# Fitting a nanobody to a helical site on a phage protein

How does a binder hold a surface where charged and oily groups sit side by side? That was the problem posed by this target, a phage protein whose largely helical site mixed lysines and glutamates with leucine, valine and isoleucine. Covering nonpolar surface is generally favorable, but stripping water from a neighboring charge is costly unless the binder supplies a partner.

Target sequence: MELKDFTEKEQEQINQGLSTAEISDKEAAKKILALVPEEWIKRIPFFVRGHATTKTVERVAKQYPELYAVAKQQGELPDKEREELRVIMTSIFEEKMNKHKIK

Starting nanobody sequence: EVQLVESGGGVVQPGGSLRLSCAASGFLSSVDPLYWYRQAAGIERELIASIVGNTIIRYADSVKGRFTISRDNSENTMYLQMNSLRAEDTGLYYCVKSEYYYPNRDVDDADAHWGQGTLVTVSS

Computed backbone of the complex, before any changes:
């Protein structure tokens, strides 16, 4: 179903409604972290895992504000933004694993 | 602080090809956004392609299907393969790194690092 399938009035209402319904940063972070395989997260030492995952999401929120704004909307990530966030998150995790020599 | 150096510009006939390179000195994260811009004399700069990682890629409609952006993170280098060149592609081509990714708008100069540019001339 595409936006053009709605009347112009319905399109305006959809656009206006989408801009006002945000979830918490904590909920957005869970949505974004779910894009990374759990085994990759488990490679982070337990006592720093919470800090490391939080810093990664904060980096994404700062560096990619438009993608983060989409993650702050209610519901599931649209397919395009979900794939882009997945690529970004996995790239950051691979970069960190290489720096920490995680085998 | 990153420094960017473009190369590969030159003179080519219409329909020809060129490959531009942008070498970065210093650390460059694979997720740092990189861009190619071009500017012809007397015209505002044009964002022609952007890349994040190796797969998040955008092109301006004016070059879509003719130009290919790519990135080699192991060598800190970005490339622009330009095929089917036209006279209107003539201009200075700049490599740009930005702190923030805004795929549908111009980079903020306060947050961007620009190379010196490499000249591409398409003439018969």
């Amino acid at each position: 179903m595409e936006l053009k399938d709605f009347t112009e009035k319905e399109q305006e209402q959809i656009n206006q409604g989408l801009s006002t319904a945000e979830i918490s940063d904590k909920e957005a972070a869970k949505k974004i972290l779910a894009l990374v395989p759990e085994e990759w997260i488990k490679r982070i030492p337990f006592f720093v895992r919470g800090h490391a995952t939080t810093k990664t999401v904060e980096r994404v929120a700062k560096q990619y504000p438009e993608l983060y704004a989409v993650a702050k909307q209610q519901g599931e990530l649209p397919d395009k933004e979900r794939e882009e966030l997945r690529v970004i998150m996995t790239s950051i995790f691979e970069e960190k694993m290489n720096k920490h020599k995680i085998k | 602080e990153v420094q960017l150096v473009e190369s590969g510009g030159g003179v080519v006939q219409p329909g020809g090809s060129l490959r531009l390179s942008c070498a970065a000195s210093g650390f460059l994260s694979s997720v740092d956004p990189l861009y190619w811009y071009r500017q012809a004399a007397g015209i505002e700069r044009e964002l022609i392609a952007s890349i994040v990682g190796n797969t998040i890629i955008r092109y301006a409609d004016s070059v879509k299907g003719r130009f290919t952006i790519s990135r080699d993170n192991s060598e800190n280098t970005m490339y622009l393969q330009m095929n089917s060149l036209r006279a209107e592609d003539t201009g200075l081509y700049y490599c740009v790194k930005s702190e923030y990714y805004y795929p549908n708008r111009d980079v903020d100069d306060a947050d961007a690092h620009w190379g010196q540019g490499t000249l591409v001339t398409v003439s018969s």

All structures and binding effects described here were predicted by computation, and none is an experimental finding. Residues are numbered sequentially along each chain, not by an antibody scheme.

At the start, all three binding loops reached the target. CDR1 contributed Ser29, Val31 and Asp32, CDR2 contributed Val52, Ile56 and Arg58, and CDR3 laid three tyrosines, at positions 100 to 102, along target residues Lys62 to Glu66. Each variant made one replacement in the running best, which was initially this starting design.

(1) In terms of binding the target, Tyr102Phe was predicted to leave the binder on par with the running best. This CDR3 tyrosine rested against the target's Pro65 and Glu66, and phenylalanine did the same. The two side chains differ only by a hydroxyl, so that group apparently added little. A tie did not displace the running best, and tyrosine stayed.

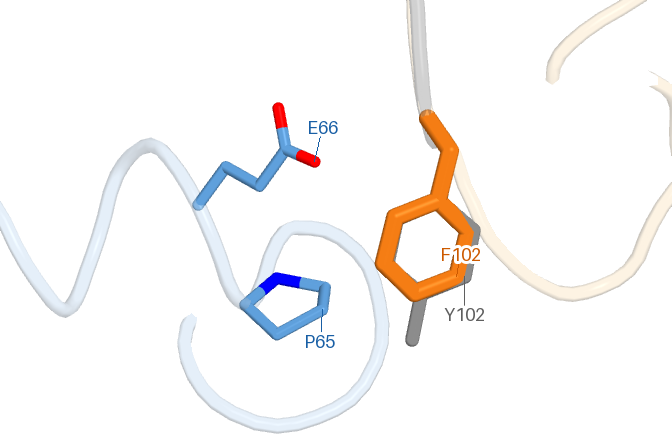
Tyr102Phe beside target Pro65 and Glu66, with the old side chain in gray, the new one in orange and target residues in blue. The close-ups each come from a single predicted structure, whose polar contacts are dashed; the description keeps to bonds found in a majority of the models.

(2) As a result of Arg58Lys, predicted affinity toward the target was neither gained nor lost. In CDR2, arginine formed a salt bridge with target Glu84 but also sat near the positive charge of target Lys80. Lysine made no lasting contact. Perhaps giving up an attraction and a repulsion together left the balance unchanged. Arginine was retained.

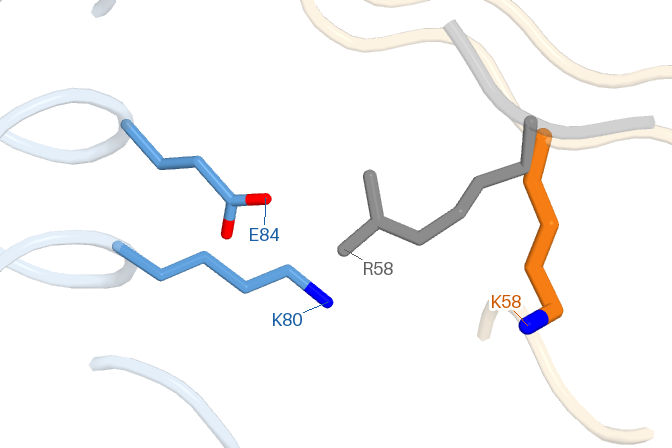
Arg58Lys with target Lys80 and Glu84.

(3) Tyr100Phe versus the running best, in modelled binding, was a tie. Either ring lay against the target's Lys62 and Gln63. Here was a second CDR3 hydroxyl that seemed dispensable, although removing it brought no benefit and the replacement was not kept.

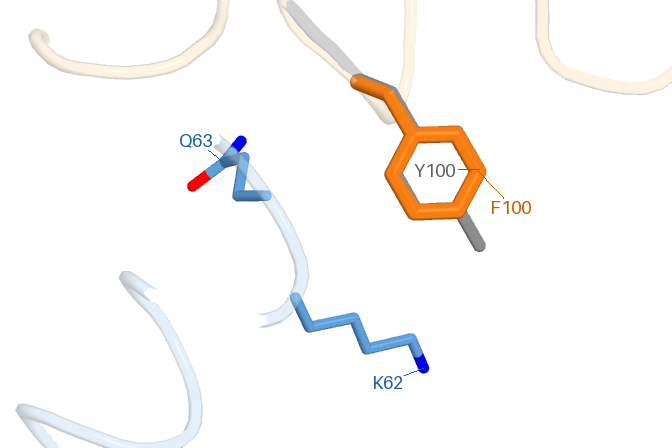
Tyr100Phe with target Lys62 and Gln63.

(4) For binding the target, Glu99Lys was expected to make the binder about equal to the running best. This CDR3 residue only grazed target Gln63, before and after. Reversing a charge is a drastic chemical change, but the side chain was probably too loosely engaged in this design for it to matter. Glutamate remained.

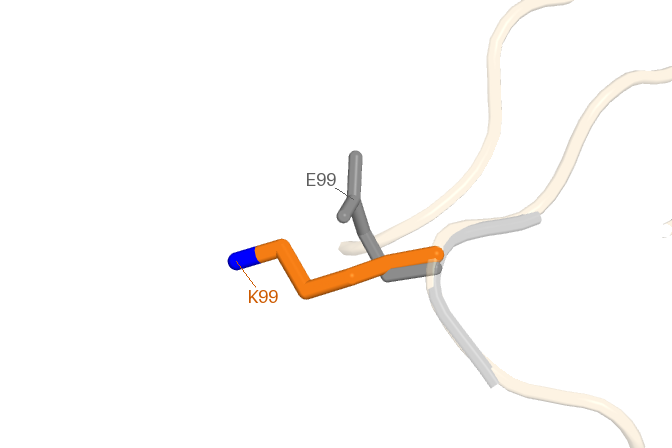
Glu99Lys, with no target residue near enough to be drawn.

(5) With Ser29Asp, a great deal of predicted affinity was lost. The CDR1 serine had hydrogen-bonded to both Arg59 and Glu95 of the target, whereas the variant could not be placed reliably. A hydroxyl can donate and accept hydrogen bonds, while a carboxylate only accepts them. Aspartate might have suited the arginine, but it plausibly repelled the glutamate.

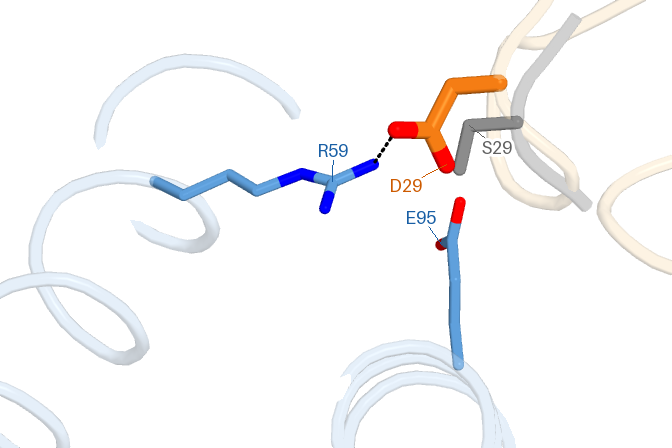
Ser29Asp with target Arg59 and Glu95.

(6) Between Arg58Tyr and the running best, the computed binding advantage went to the running best. Tyrosine could not reproduce the salt bridge to target Glu84, and no dependable binding geometry emerged. Since lysine had lost that bridge without penalty, the bulky, uncharged ring may itself have been a poor match for the space by target Lys80 and Glu84.

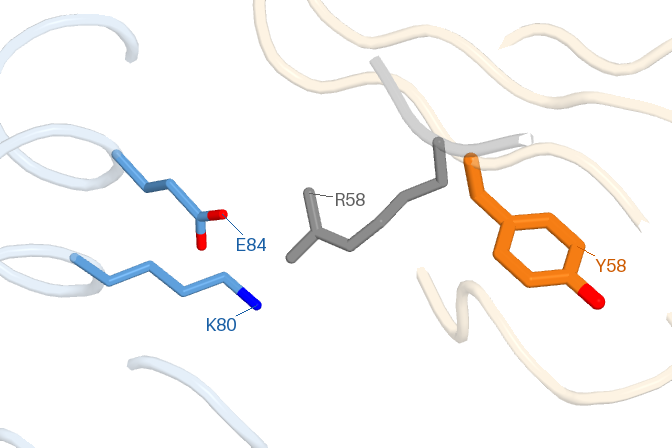
Arg58Tyr with target Lys80 and Glu84.

(7) In terms of predicted binding, Glu99Pro left the binder level with the running best. Where glutamate had only brushed target Gln63, the proline variant made a backbone hydrogen bond to it. A new contact therefore did not guarantee a better design, and proline was not carried forward.

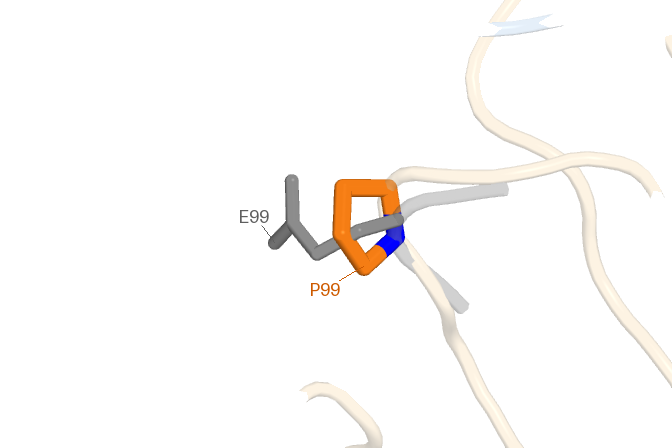
Glu99Pro, with no target residue close enough to appear.

(8) As a result of Asp32Pro, modelled affinity fell sharply. The CDR1 aspartate had hydrogen-bonded to target Gln63, and with proline the complex had no well-defined arrangement. Proline removes a polar side chain and the backbone NH, and it also restricts the loop's shape. Any of these could have contributed.

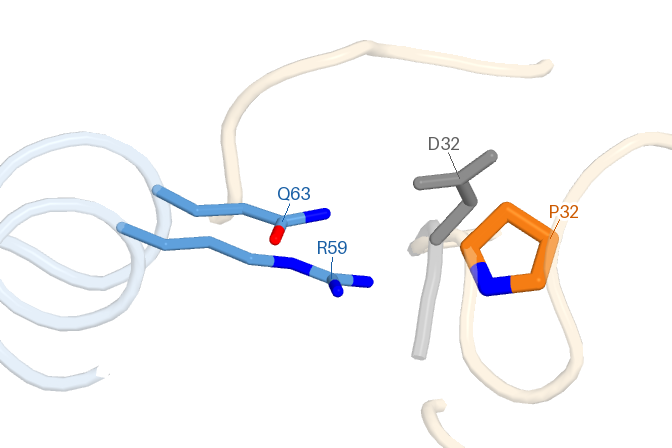
Asp32Pro with target Arg59 and Gln63.

(9) Val52Phe against the running best gave the predicted binding advantage to the running best. The CDR2 valine had nestled against target Tyr64. One might imagine two aromatic rings pairing well, but the variant's position on the target was uncertain. A reasonable inference is that a space suited to valine could not accommodate the larger ring.

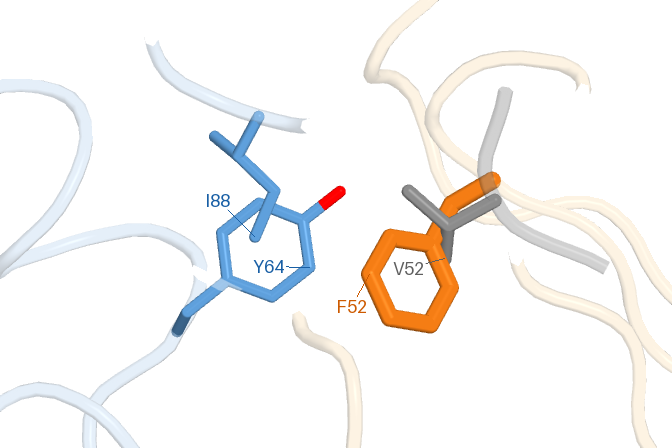
Val52Phe with target Tyr64 and Ile88.

(10) In terms of binding the target, Pro103Tyr was predicted to make the binder superior to the running best. The CDR3 proline had scarcely reached target Glu66. Tyrosine made a backbone hydrogen bond to that residue and lay against both it and target Leu67. Next door, the binder's Asn104 also gained a backbone hydrogen bond and packing with Glu66. Removing proline probably freed the backbone, while the ring added contact surface. This variant became the running best.

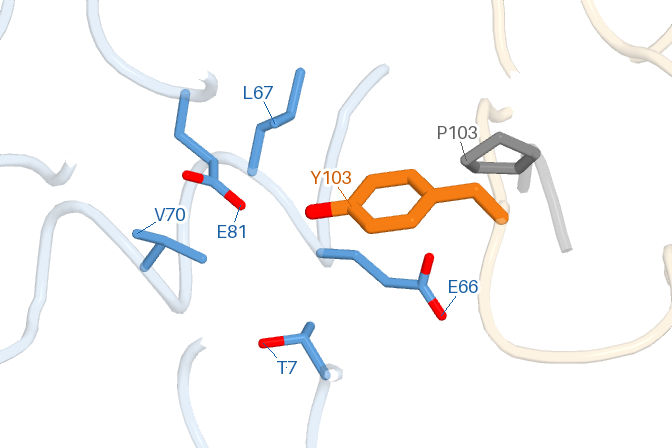
Pro103Tyr with target Thr7, Glu66, Leu67, Val70 and Glu81.

(11) As a result of Tyr103Leu, computed affinity was lost. Leucine kept the backbone hydrogen bond and packing at target Glu66, but missed target Leu67. The binder's Tyr102 and Asn104 also lost their contacts with Glu66. This suggested that the tyrosine side chain itself mattered, both by reaching Leu67 and by helping to seat its neighbors, and it stayed.

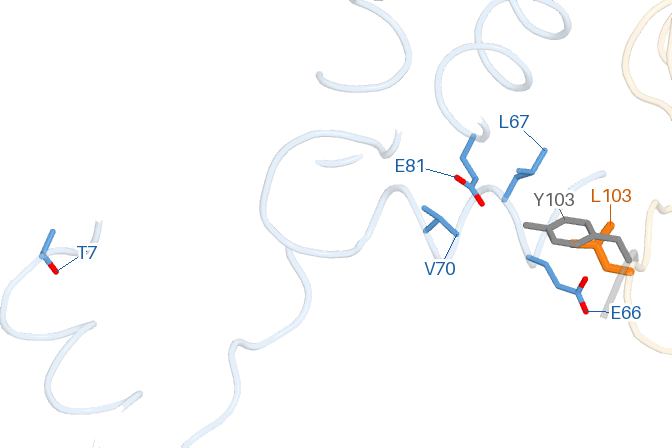
Tyr103Leu with target Thr7, Glu66, Leu67, Val70 and Glu81.

(12) Between Glu99His and the running best, the modelled binding advantage went to the variant. With Tyr103 in place, the binder's Glu99 had acquired a salt bridge to target Lys62 and a backbone hydrogen bond to target Gln63. Histidine gave up the bridge, kept the backbone bond, and added another hydrogen bond and packing at Gln63. The close fit of a polar ring apparently outweighed the charge pair. His99 was carried forward.

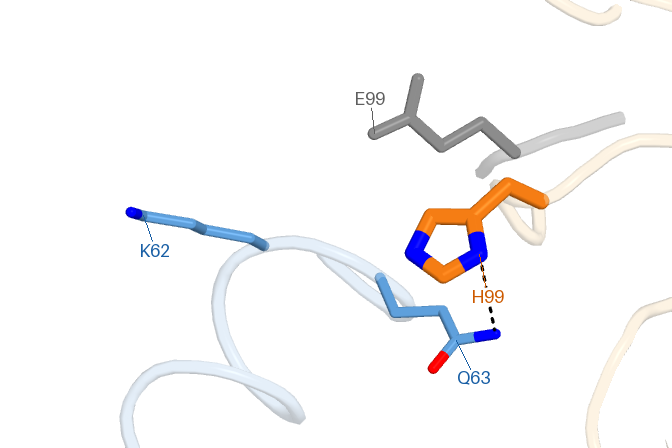
Glu99His with target Lys62 and Gln63.

(13) For binding the target, Tyr102Arg was predicted to make the binder far inferior to the running best. Tyrosine had covered target Pro65 and Glu66, while arginine hardly met either and formed no salt bridge with the glutamate. Elsewhere, the binder's Arg58 lost a bridge to target Glu81, and its Tyr100 and Tyr101 lost packing on target Gln63 and Leu67, respectively. Contacts gained by Ser29 and Val31 in CDR1 did not compensate. Given the earlier tolerance of phenylalanine, an aromatic ring seemed to be what seated this part of CDR3.

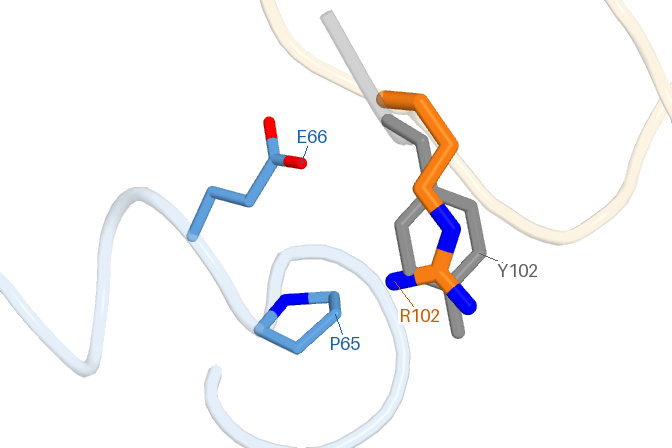
Tyr102Arg with target Pro65 and Glu66.

(14) When Arg58Lys was made in the current running best, much predicted affinity was lost. By now the arginine bridged both Glu81 and Glu84 of the target and lay against target Lys80, despite their like charges. The lysine variant had no trustworthy placement. Arginine's broad guanidinium group can span two carboxylates, which lysine's single amine probably could not match. A replacement that had been neutral in the starting design was thus costly in this one.

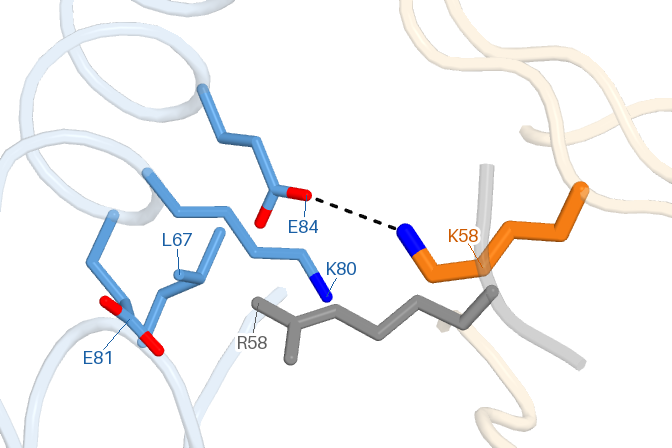
Arg58Lys with target Leu67, Lys80, Glu81 and Glu84.

(15) Val31Leu versus the running best, in predicted binding, favored the variant. In the running best, this CDR1 valine made backbone hydrogen bonds to target Gln63 and Tyr64 but no longer had its original packing on target Ile88 and Ile92. Leucine preserved the bonds and reached target Ile88 and Ser91, while the binder's Ile57 gained a backbone hydrogen bond to target Lys80. The longer side chain likely filled a gap without disturbing the backbone. Leu31 was kept.

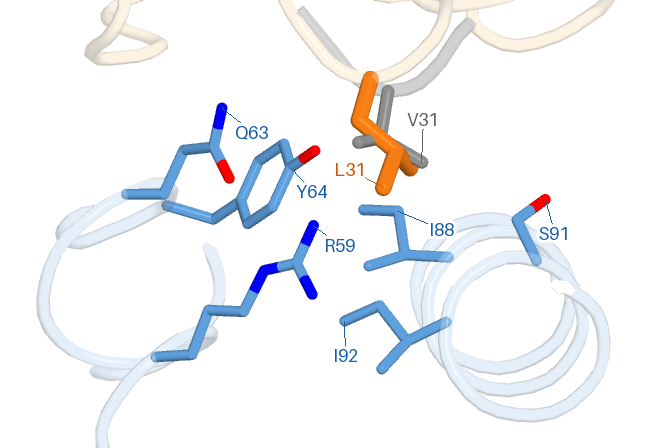
Val31Leu with target Arg59, Gln63, Tyr64, Ile88, Ser91 and Ile92.

(16) In terms of computed binding, Ile56Arg left the binder far behind the running best. This CDR2 isoleucine had rested on target Glu84, Val87 and Ile88, and no reliable complex was found with arginine. Although the glutamate offered a possible partner, the patch was largely nonpolar, and a long, charged side chain probably fitted it badly.

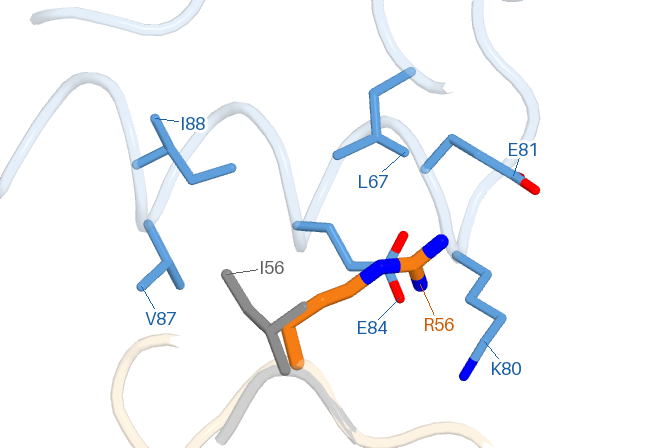
Ile56Arg, with the variant overlaid on the earlier design's pose, beside target Leu67, Lys80, Glu81, Glu84, Val87 and Ile88.

(17) As a result of Arg58Gln, predicted affinity dropped steeply. Glutamine only skimmed target Lys80 and Glu84, and both salt bridges disappeared. The binder also lost hydrogen bonds from Asp32 and His99 to target Gln63 and from Ile57 to target Lys80, although its Leu31 gained contact with target Ile92. A neutral amide apparently could not anchor CDR2 as arginine did, and the effects extended to the other loops.

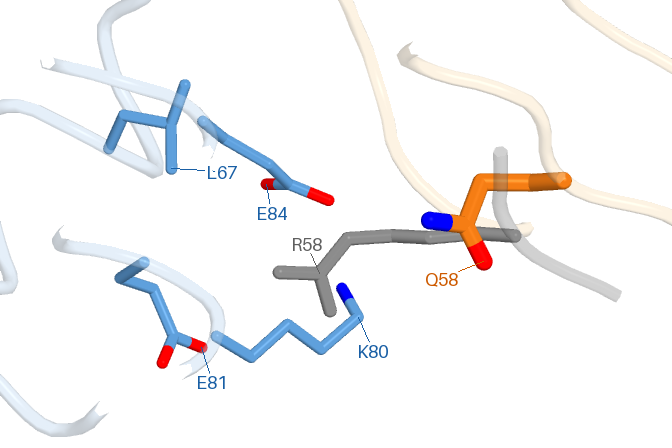
Arg58Gln with target Leu67, Lys80, Glu81 and Glu84.

The best design overall was variant 15, which combined Pro103Tyr, Glu99His and Val31Leu. It was predicted to bind far better than the starting nanobody, and its interface was modelled with confidence.

Final nanobody sequence: EVQLVESGGGVVQPGGSLRLSCAASGFLSSLDPLYWYRQAAGIERELIASIVGNTIIRYADSVKGRFTISRDNSENTMYLQMNSLRAEDTGLYYCVKSHYYYYNRDVDDADAHWGQGTLVTVSS

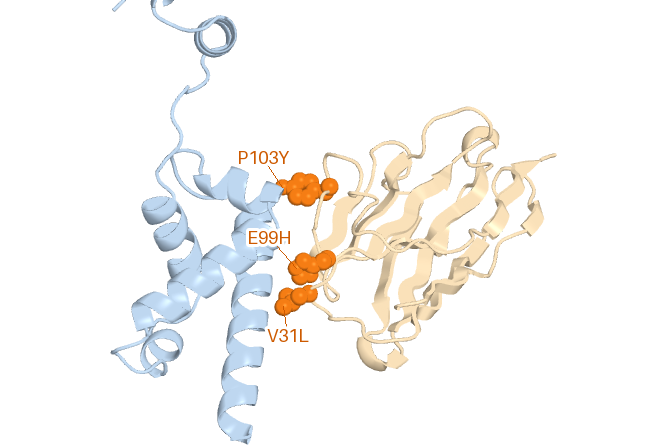
The whole final complex, with the target in pale blue, the binder in pale orange and the side chains that differ from the start as orange spheres.

So what did this target want from a binder? Along target Lys62 to Leu67, the predictions favored a CDR3 that combined backbone hydrogen bonds with rings. The binder's His99 engaged target Gln63, its Tyr101 paired with the backbone of that same residue, and its Tyr103 covered target Glu66 and Leu67. At binder positions 100 and 102, phenylalanine served as well as tyrosine in the starting design.

On the nonpolar surface, the predictions favored aliphatic side chains of matching size: leucine at binder position 31 against target Ile88, valine at 52 against target Tyr64, and isoleucine at 56 against target Val87 and Ile88. The preferred polar anchors were the binder's Asp32, facing target Gln63, and its Arg58, especially once it spanned target Glu81 and Glu84.

The predictions disfavored proline at binder position 32, a bulky ring at 52, leucine in place of the ring at 103, and substitutes for a fully engaged Arg58. They also disfavored aspartate at 29 and arginine at 56 or 102. Each of those three had an opposite charge nearby on the target, yet that was not enough to make up for the hydrogen bonds or packing of the original residue.